# Side-chain requirements of a minibinder against YjaB

The binding site on YjaB, a putative bacterial N-acetyltransferase, mixes aromatic and aliphatic side chains with polar and charged ones across helices, strands and loops. A binder must cover this uneven surface while compensating for the water it strips from polar groups. Here, variants of a 67-residue minibinder are each compared with the best design so far. All structures and verdicts on binding come from computation, not measurement.

Target sequence: MIRKFETRDTESIVDVWLSASKLAHPFLSDSFLKKETDNVRNLYLPNAETWVADVDGSVVGFIALLGNEVGGLFVDPHFHGRKLGKALVDQAVSLHGLIELEVFKHNKIGRKFYARYGFEKISEGYNDMSEQFVLRLRYSA

Starting binder sequence: QKRALSDYLFFYLSAVQRLSKEVIALGGTEEEVRRIAGEEPPTSSTEEAEQAFRMIRALEELIAARQ

## 1. Phe11Val/Ala49Leu

Phe11, in binder helix 1, rests on target strand residues Leu66, Glu69, Val70 and Gly71, while Ala49, in binder helix 3, touches target Tyr44. The pair of mutations is predicted to be damaging and is dropped. No reliable complex emerges. Leucine may crowd the interface, or β-branched valine may suit the helix poorly, but the effects cannot be separated.

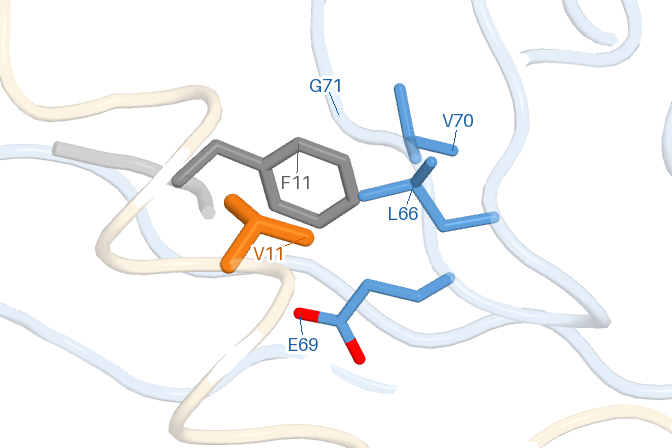
Phe11Val with target Leu66, Glu69, Val70 and Gly71; old side chains are gray, new ones orange and target residues blue. Only one of the repeated predictions is pictured each time, with dashes for its possible hydrogen bonds; the text goes by what most predictions agree on, which may be fewer bonds.

## 2. Leu9Tyr/Ala15Leu

In binder helix 1, Leu9 only grazes target Glu36 and Tyr44, and Ala15 has no consistent partner. Enlarging both is predicted to be strongly damaging. The binder's placement becomes uncertain, perhaps because one or both positions lack room for more bulk.

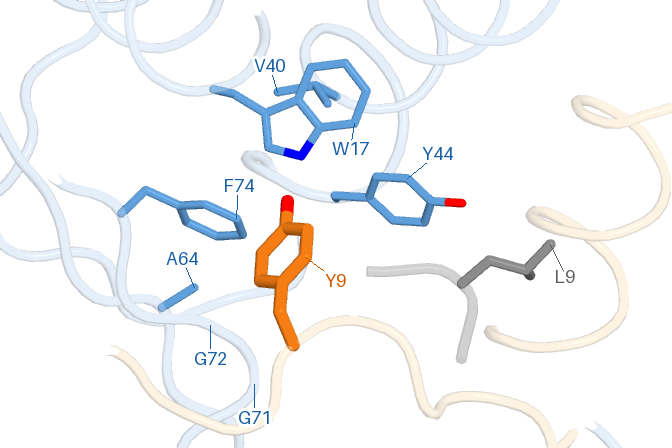
Leu9Tyr overlaid on the earlier pose, with target Trp17, Val40, Tyr44 and Phe74.

## 3. Ser44Asp

Binder Ser44 lies in a loop and makes no lasting target contact. Aspartate here is predicted to be advantageous and is carried forward. It lies against target Lys35 and forms a salt bridge with it, while binder Ser6 gains contact with target Phe32. The new charge pair probably accounts for the improvement.

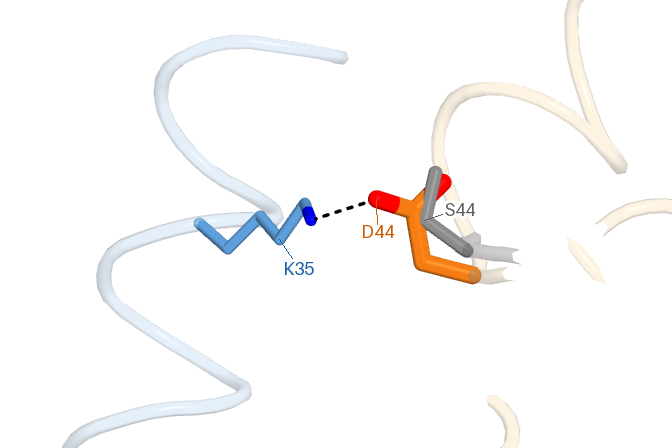
Ser44Asp with target Lys35.

## 4. Leu9Trp/Phe11Asn

Binder Leu9 brushes target Glu36 and Tyr44, and binder Phe11 covers the target strands around Leu66. This variant is predicted to be severely damaging. It yields no dependable pose. An oversized indole, a polar amide on a largely nonpolar patch, or both could be responsible.

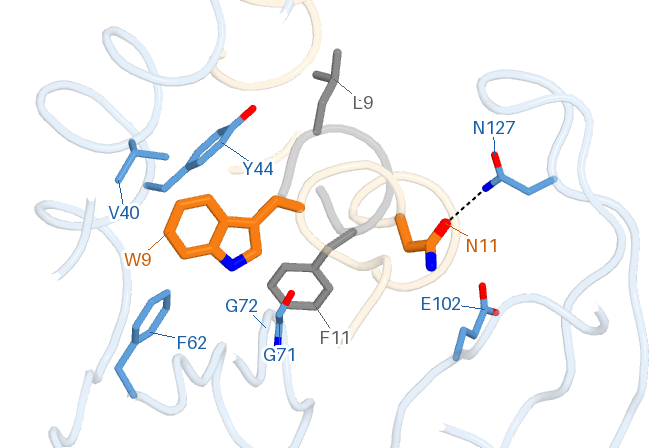
Leu9Trp/Phe11Asn with target Val40, Tyr44, Phe62 and Gly71.

## 5. Phe10Ala/Phe11Gly

Two neighboring rings leave binder helix 1: Phe10, which touches target Phe104, Asn127, Met129, Ser130 and Val134, and Phe11, on the target's Leu66 patch. Their removal is predicted to be tolerated, but it is not adopted.

Binder Ala10 retains only target Phe104, and Gly11 hardly reaches the surface. Binder Arg3 and Tyr12 gain hydrogen bonds to the backbones of target Met129 and Tyr44, respectively, and binder Tyr8 adds target Phe74. These gains may offset the lost packing.

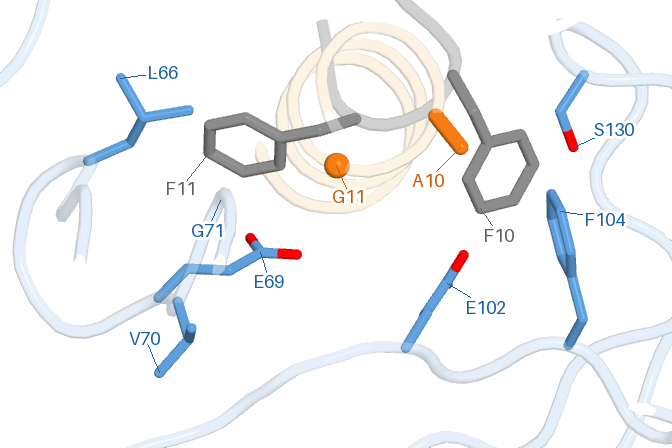
Phe10Ala/Phe11Gly with target Leu66, Glu69, Phe104 and Ser130.

## 6. Thr46Asp

Thr46, in binder helix 3, hydrogen-bonds to target Asn39. The mutation is predicted to be strongly damaging. No well-defined complex remains, possibly because a carboxylate cannot donate a hydrogen bond as the hydroxyl can and costs more to bury.

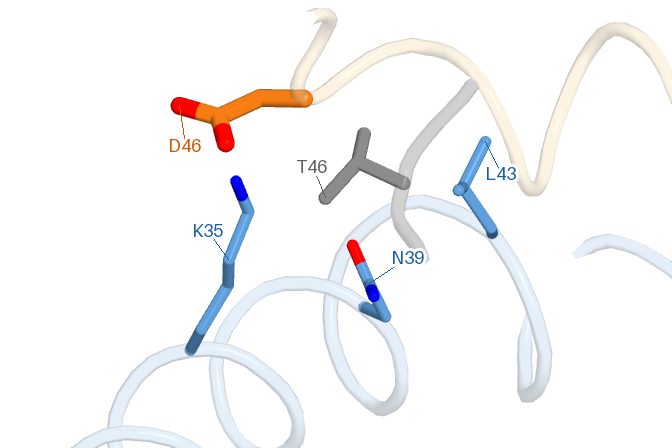
Thr46Asp overlaid on the earlier pose, with target Lys35, Asn39 and Leu43.

## 7. Tyr8Phe

Tyr8, in binder helix 1, nestles among target Trp17, Val40, Tyr44, Phe62 and Ala64. Deleting its hydroxyl is predicted to be tolerated, and the best design so far stays unchanged. Phenylalanine keeps the same partners, suggesting that the ring is what this hydrophobic pocket recognizes.

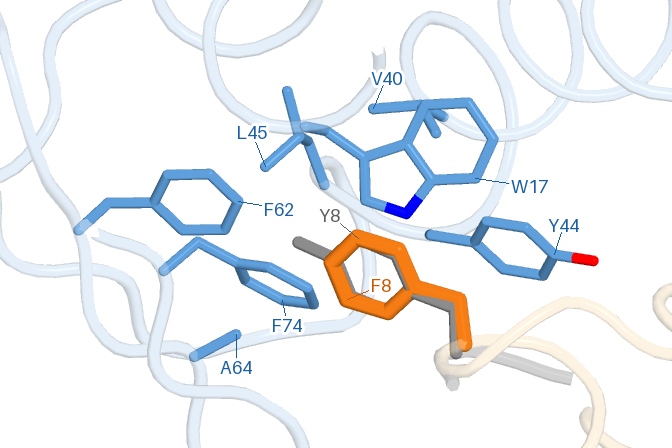
Tyr8Phe with target Trp17, Val40, Tyr44, Phe62 and Ala64.

## 8. Arg3Trp/Asp44Tyr

In the binder's loops, Arg3 skims target Met129 and Asp44 pairs with target Lys35. Making both aromatic is predicted to be highly damaging. The binding geometry is left unresolved. Tyrosine cannot preserve the salt bridge, a plausible cost, although the tryptophan may also contribute.

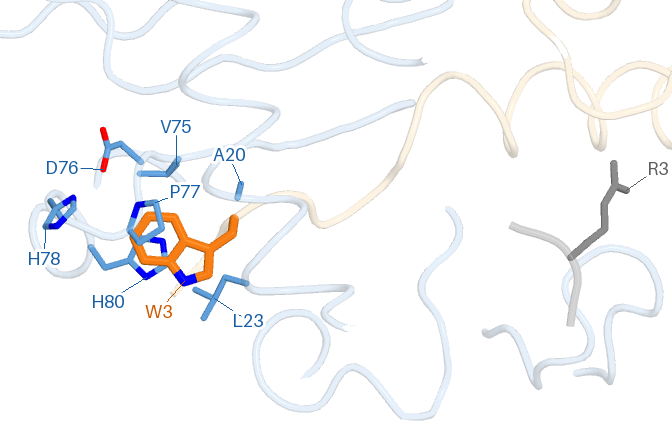
Arg3Trp overlaid on the earlier pose, with target Leu23, Pro77, His78 and His80.

## 9. Phe53Ser

Phe53, in binder helix 3, leans on target Leu43, Tyr44 and Asn47. Serine in its place is predicted to be severely damaging. The binder cannot be placed reliably, and a small polar side chain probably leaves too little hydrophobic packing here.

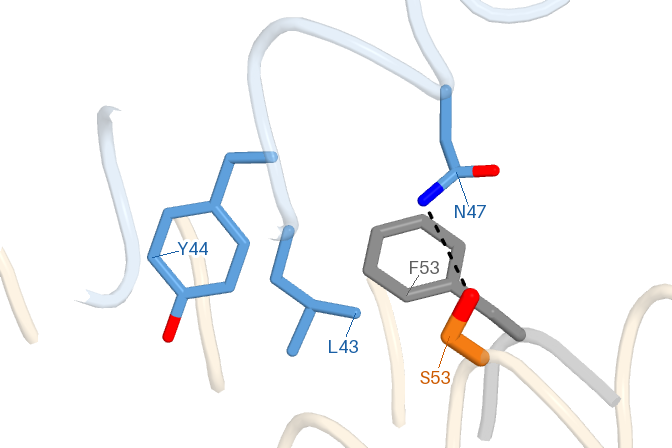
Phe53Ser with target Leu43, Tyr44 and Asn47.

## 10. Ala4Glu/Gln17Lys

Binder loop residue Ala4 touches target Phe32, while Gln17, in binder helix 1, only just reaches target Asn127 and Met129. Together the mutations are predicted to be advantageous, and both are kept alongside Ser44Asp.

Binder Glu4 lies against target Leu28 and Phe32 and hydrogen-bonds to the backbone and side chain of target Ser29. Binder Lys17 remains marginal, while binder Lys2 and Arg18 gain packing with target Glu131 and Glu69, respectively. The contacts suggest glutamate as the main contributor, but this variant does not isolate it.

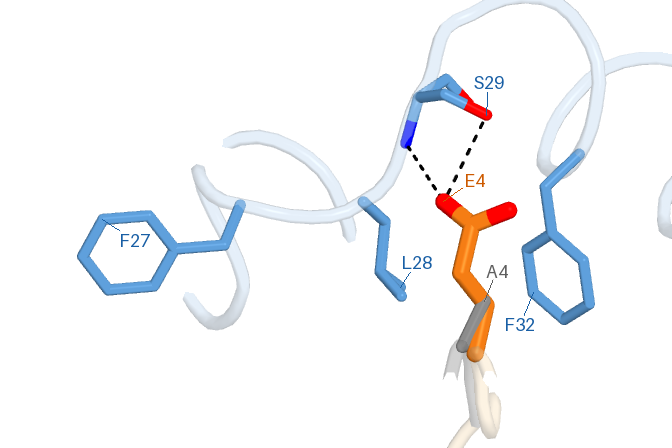
Ala4Glu with target Phe27, Leu28, Ser29 and Phe32.

## 11. Phe10Leu

Binder Phe10 now contacts target Phe104, Asn127, Met129 and Ser130. Leucine is predicted to be tolerated, without displacing the best design so far. It touches target Phe104 and Val134, and binder Arg3 gains hydrogen bonds to the backbone of target Met129 and Ser130. With some packing lost elsewhere, the changes appear to balance.

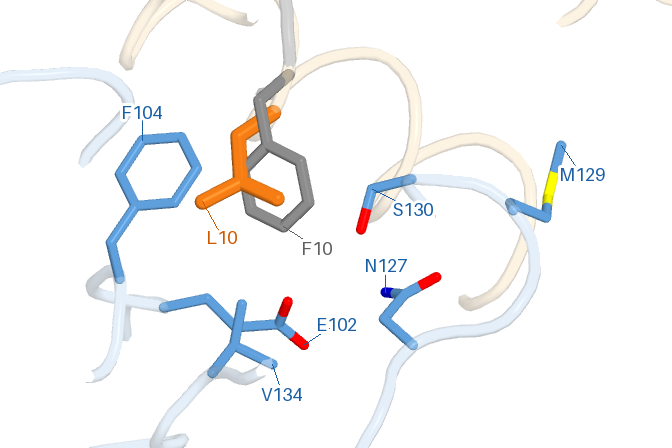
Phe10Leu with target Phe104, Asn127, Met129, Ser130 and Val134.

## 12. Asp7Leu

Asp7, in binder helix 1, hydrogen-bonds to target His25 and sits against both it and target Phe74. The exchange is predicted to be strongly damaging. No trustworthy pose results. Leucine has a similar branched shape but no acceptor atoms, which points to the lost polar interaction.

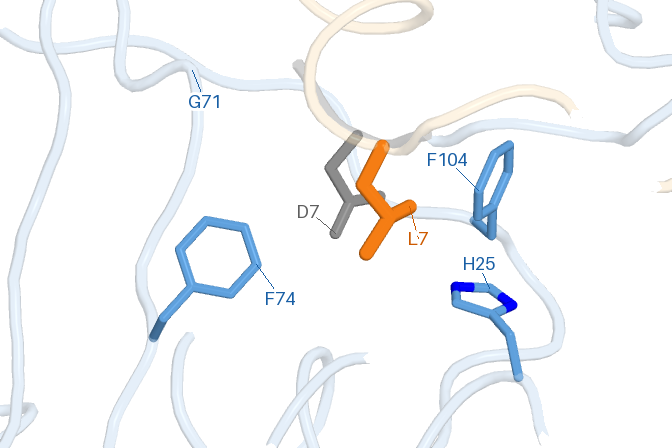
Asp7Leu with target His25, Gly71, Phe74 and Phe104.

## 13. Ser6Lys

Binder loop residue Ser6 touches target Phe32 and Glu36, hydrogen-bonding to the latter. Lysine is predicted to be highly damaging. The complex becomes ill-defined despite the opposite charge nearby, so the space may be too tight for a long side chain.

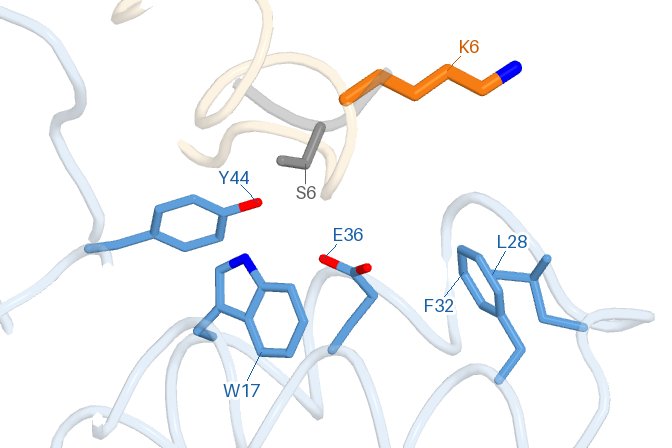
Ser6Lys with target Trp17, Phe32 and Glu36.

## 14. Thr46Trp

Binder Thr46 now both hydrogen-bonds to target Asn39 and rests against it. Introducing tryptophan is predicted to be severely damaging. The binder has no settled placement, plausibly because a large indole cannot reproduce the hydroxyl's short-range interaction.

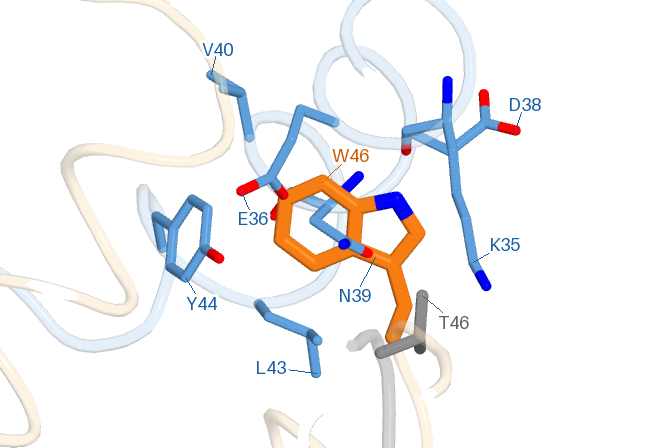
Thr46Trp overlaid on the earlier pose, with target Lys35, Asn39 and Leu43.

## 15. Asp7Phe

An aromatic ring replaces binder Asp7, which adjoins target Phe74 and hydrogen-bonds to target His25. This mutation is predicted to be strongly damaging. As with leucine, the pose is uncertain, suggesting that nonpolar bulk cannot stand in for the carboxylate even beside aromatic neighbors.

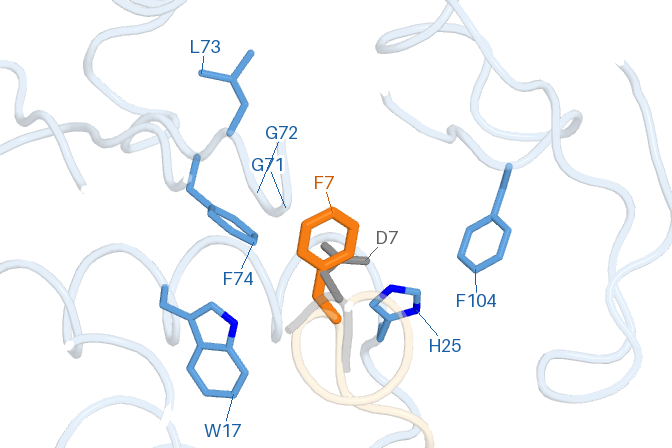
Asp7Phe with target Trp17, His25, Phe74 and Phe104.

## 16. Thr46Phe

Binder Thr46, the hydrogen-bond partner of target Asn39, becomes phenylalanine. The variant is predicted to be highly damaging. The ring touches target Asn39 and Leu43 but makes no hydrogen bond, and binder Asp44 loses its salt bridge to target Lys35. New hydrogen bonds from binder Ser45 to target Glu36 and Asn39 apparently fail to compensate.

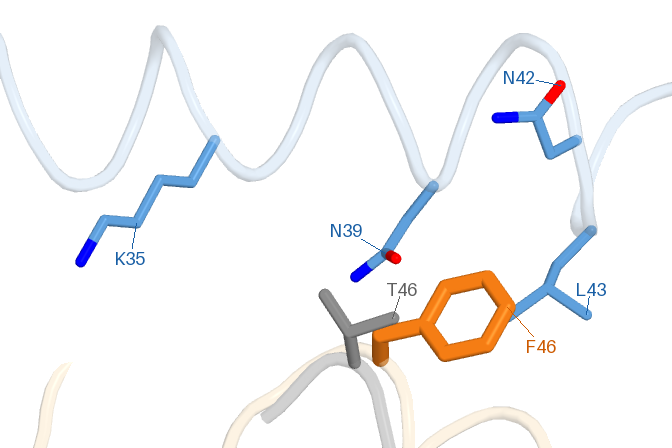
Thr46Phe with target Lys35, Asn39, Asn42 and Leu43.

## 17. Glu4Phe

Binder Glu4 hydrogen-bonds to target Ser29 and contacts target Leu28 and Phe32. Replacing it with phenylalanine is predicted to be severely damaging. The ring keeps both packing partners and adds target His25, but the bonds to Ser29 disappear. Polar anchoring seems to matter more here than extra hydrophobic contact.

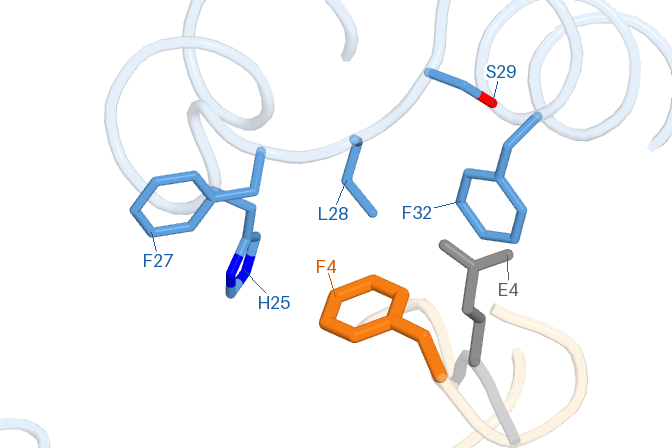
Glu4Phe with target His25, Leu28, Ser29 and Phe32.

## 18. Phe53Ile

In the best design so far, binder Phe53 touches only target Asn47. Isoleucine is predicted to be strongly advantageous and is retained. It reaches target Leu43 as well as Asn47, while binder Phe11 gains target Leu65 and binder Tyr12 gains target Asn47. A compact hydrophobic side chain may let both binder helices seat more closely.

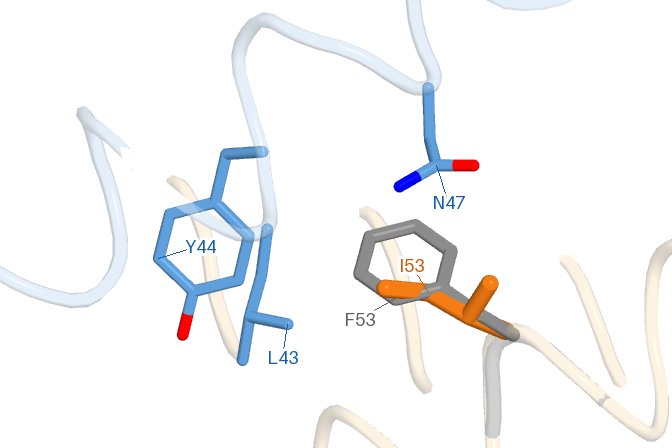
Phe53Ile with target Leu43, Tyr44 and Asn47.

## Final design and target preferences

The best design overall carries Ala4Glu/Gln17Lys/Ser44Asp/Phe53Ile. Its interface is confidently modelled and ranks far above that of the starting design.

Final binder sequence: QKRELSDYLFFYLSAVKRLSKEVIALGGTEEEVRRIAGEEPPTDSTEEAEQAIRMIRALEELIAARQ

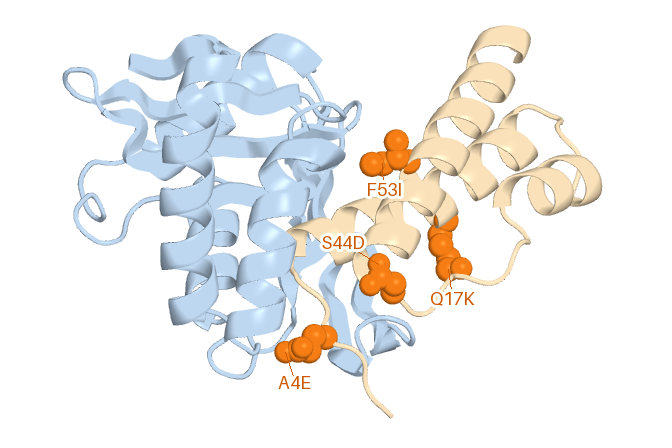
The final complex, with the target pale blue, the binder pale orange and side chains that differ from the start as orange spheres.

The predictions favor polar anchors around a hydrophobic center. On the binder, Glu4, Asp7, Asp44 and Thr46 pair with target Ser29, His25, Lys35 and Asn39, respectively, and a small serine at position 6 fits beside target Phe32 and Glu36. Tyrosine or phenylalanine at binder position 8 fills the pocket around target Trp17, and isoleucine at position 53 suits target Leu43 and Asn47. Binder Phe10 and Phe11 make broad contacts, yet both rings can be removed together at little predicted cost.

The predictions disfavor aromatic side chains at binder positions 4, 7 and 46, leucine at 7, lysine at 6, aspartate at 46 and serine at 53. Larger aromatics at position 9 are also suspect, although they appear only alongside other mutations.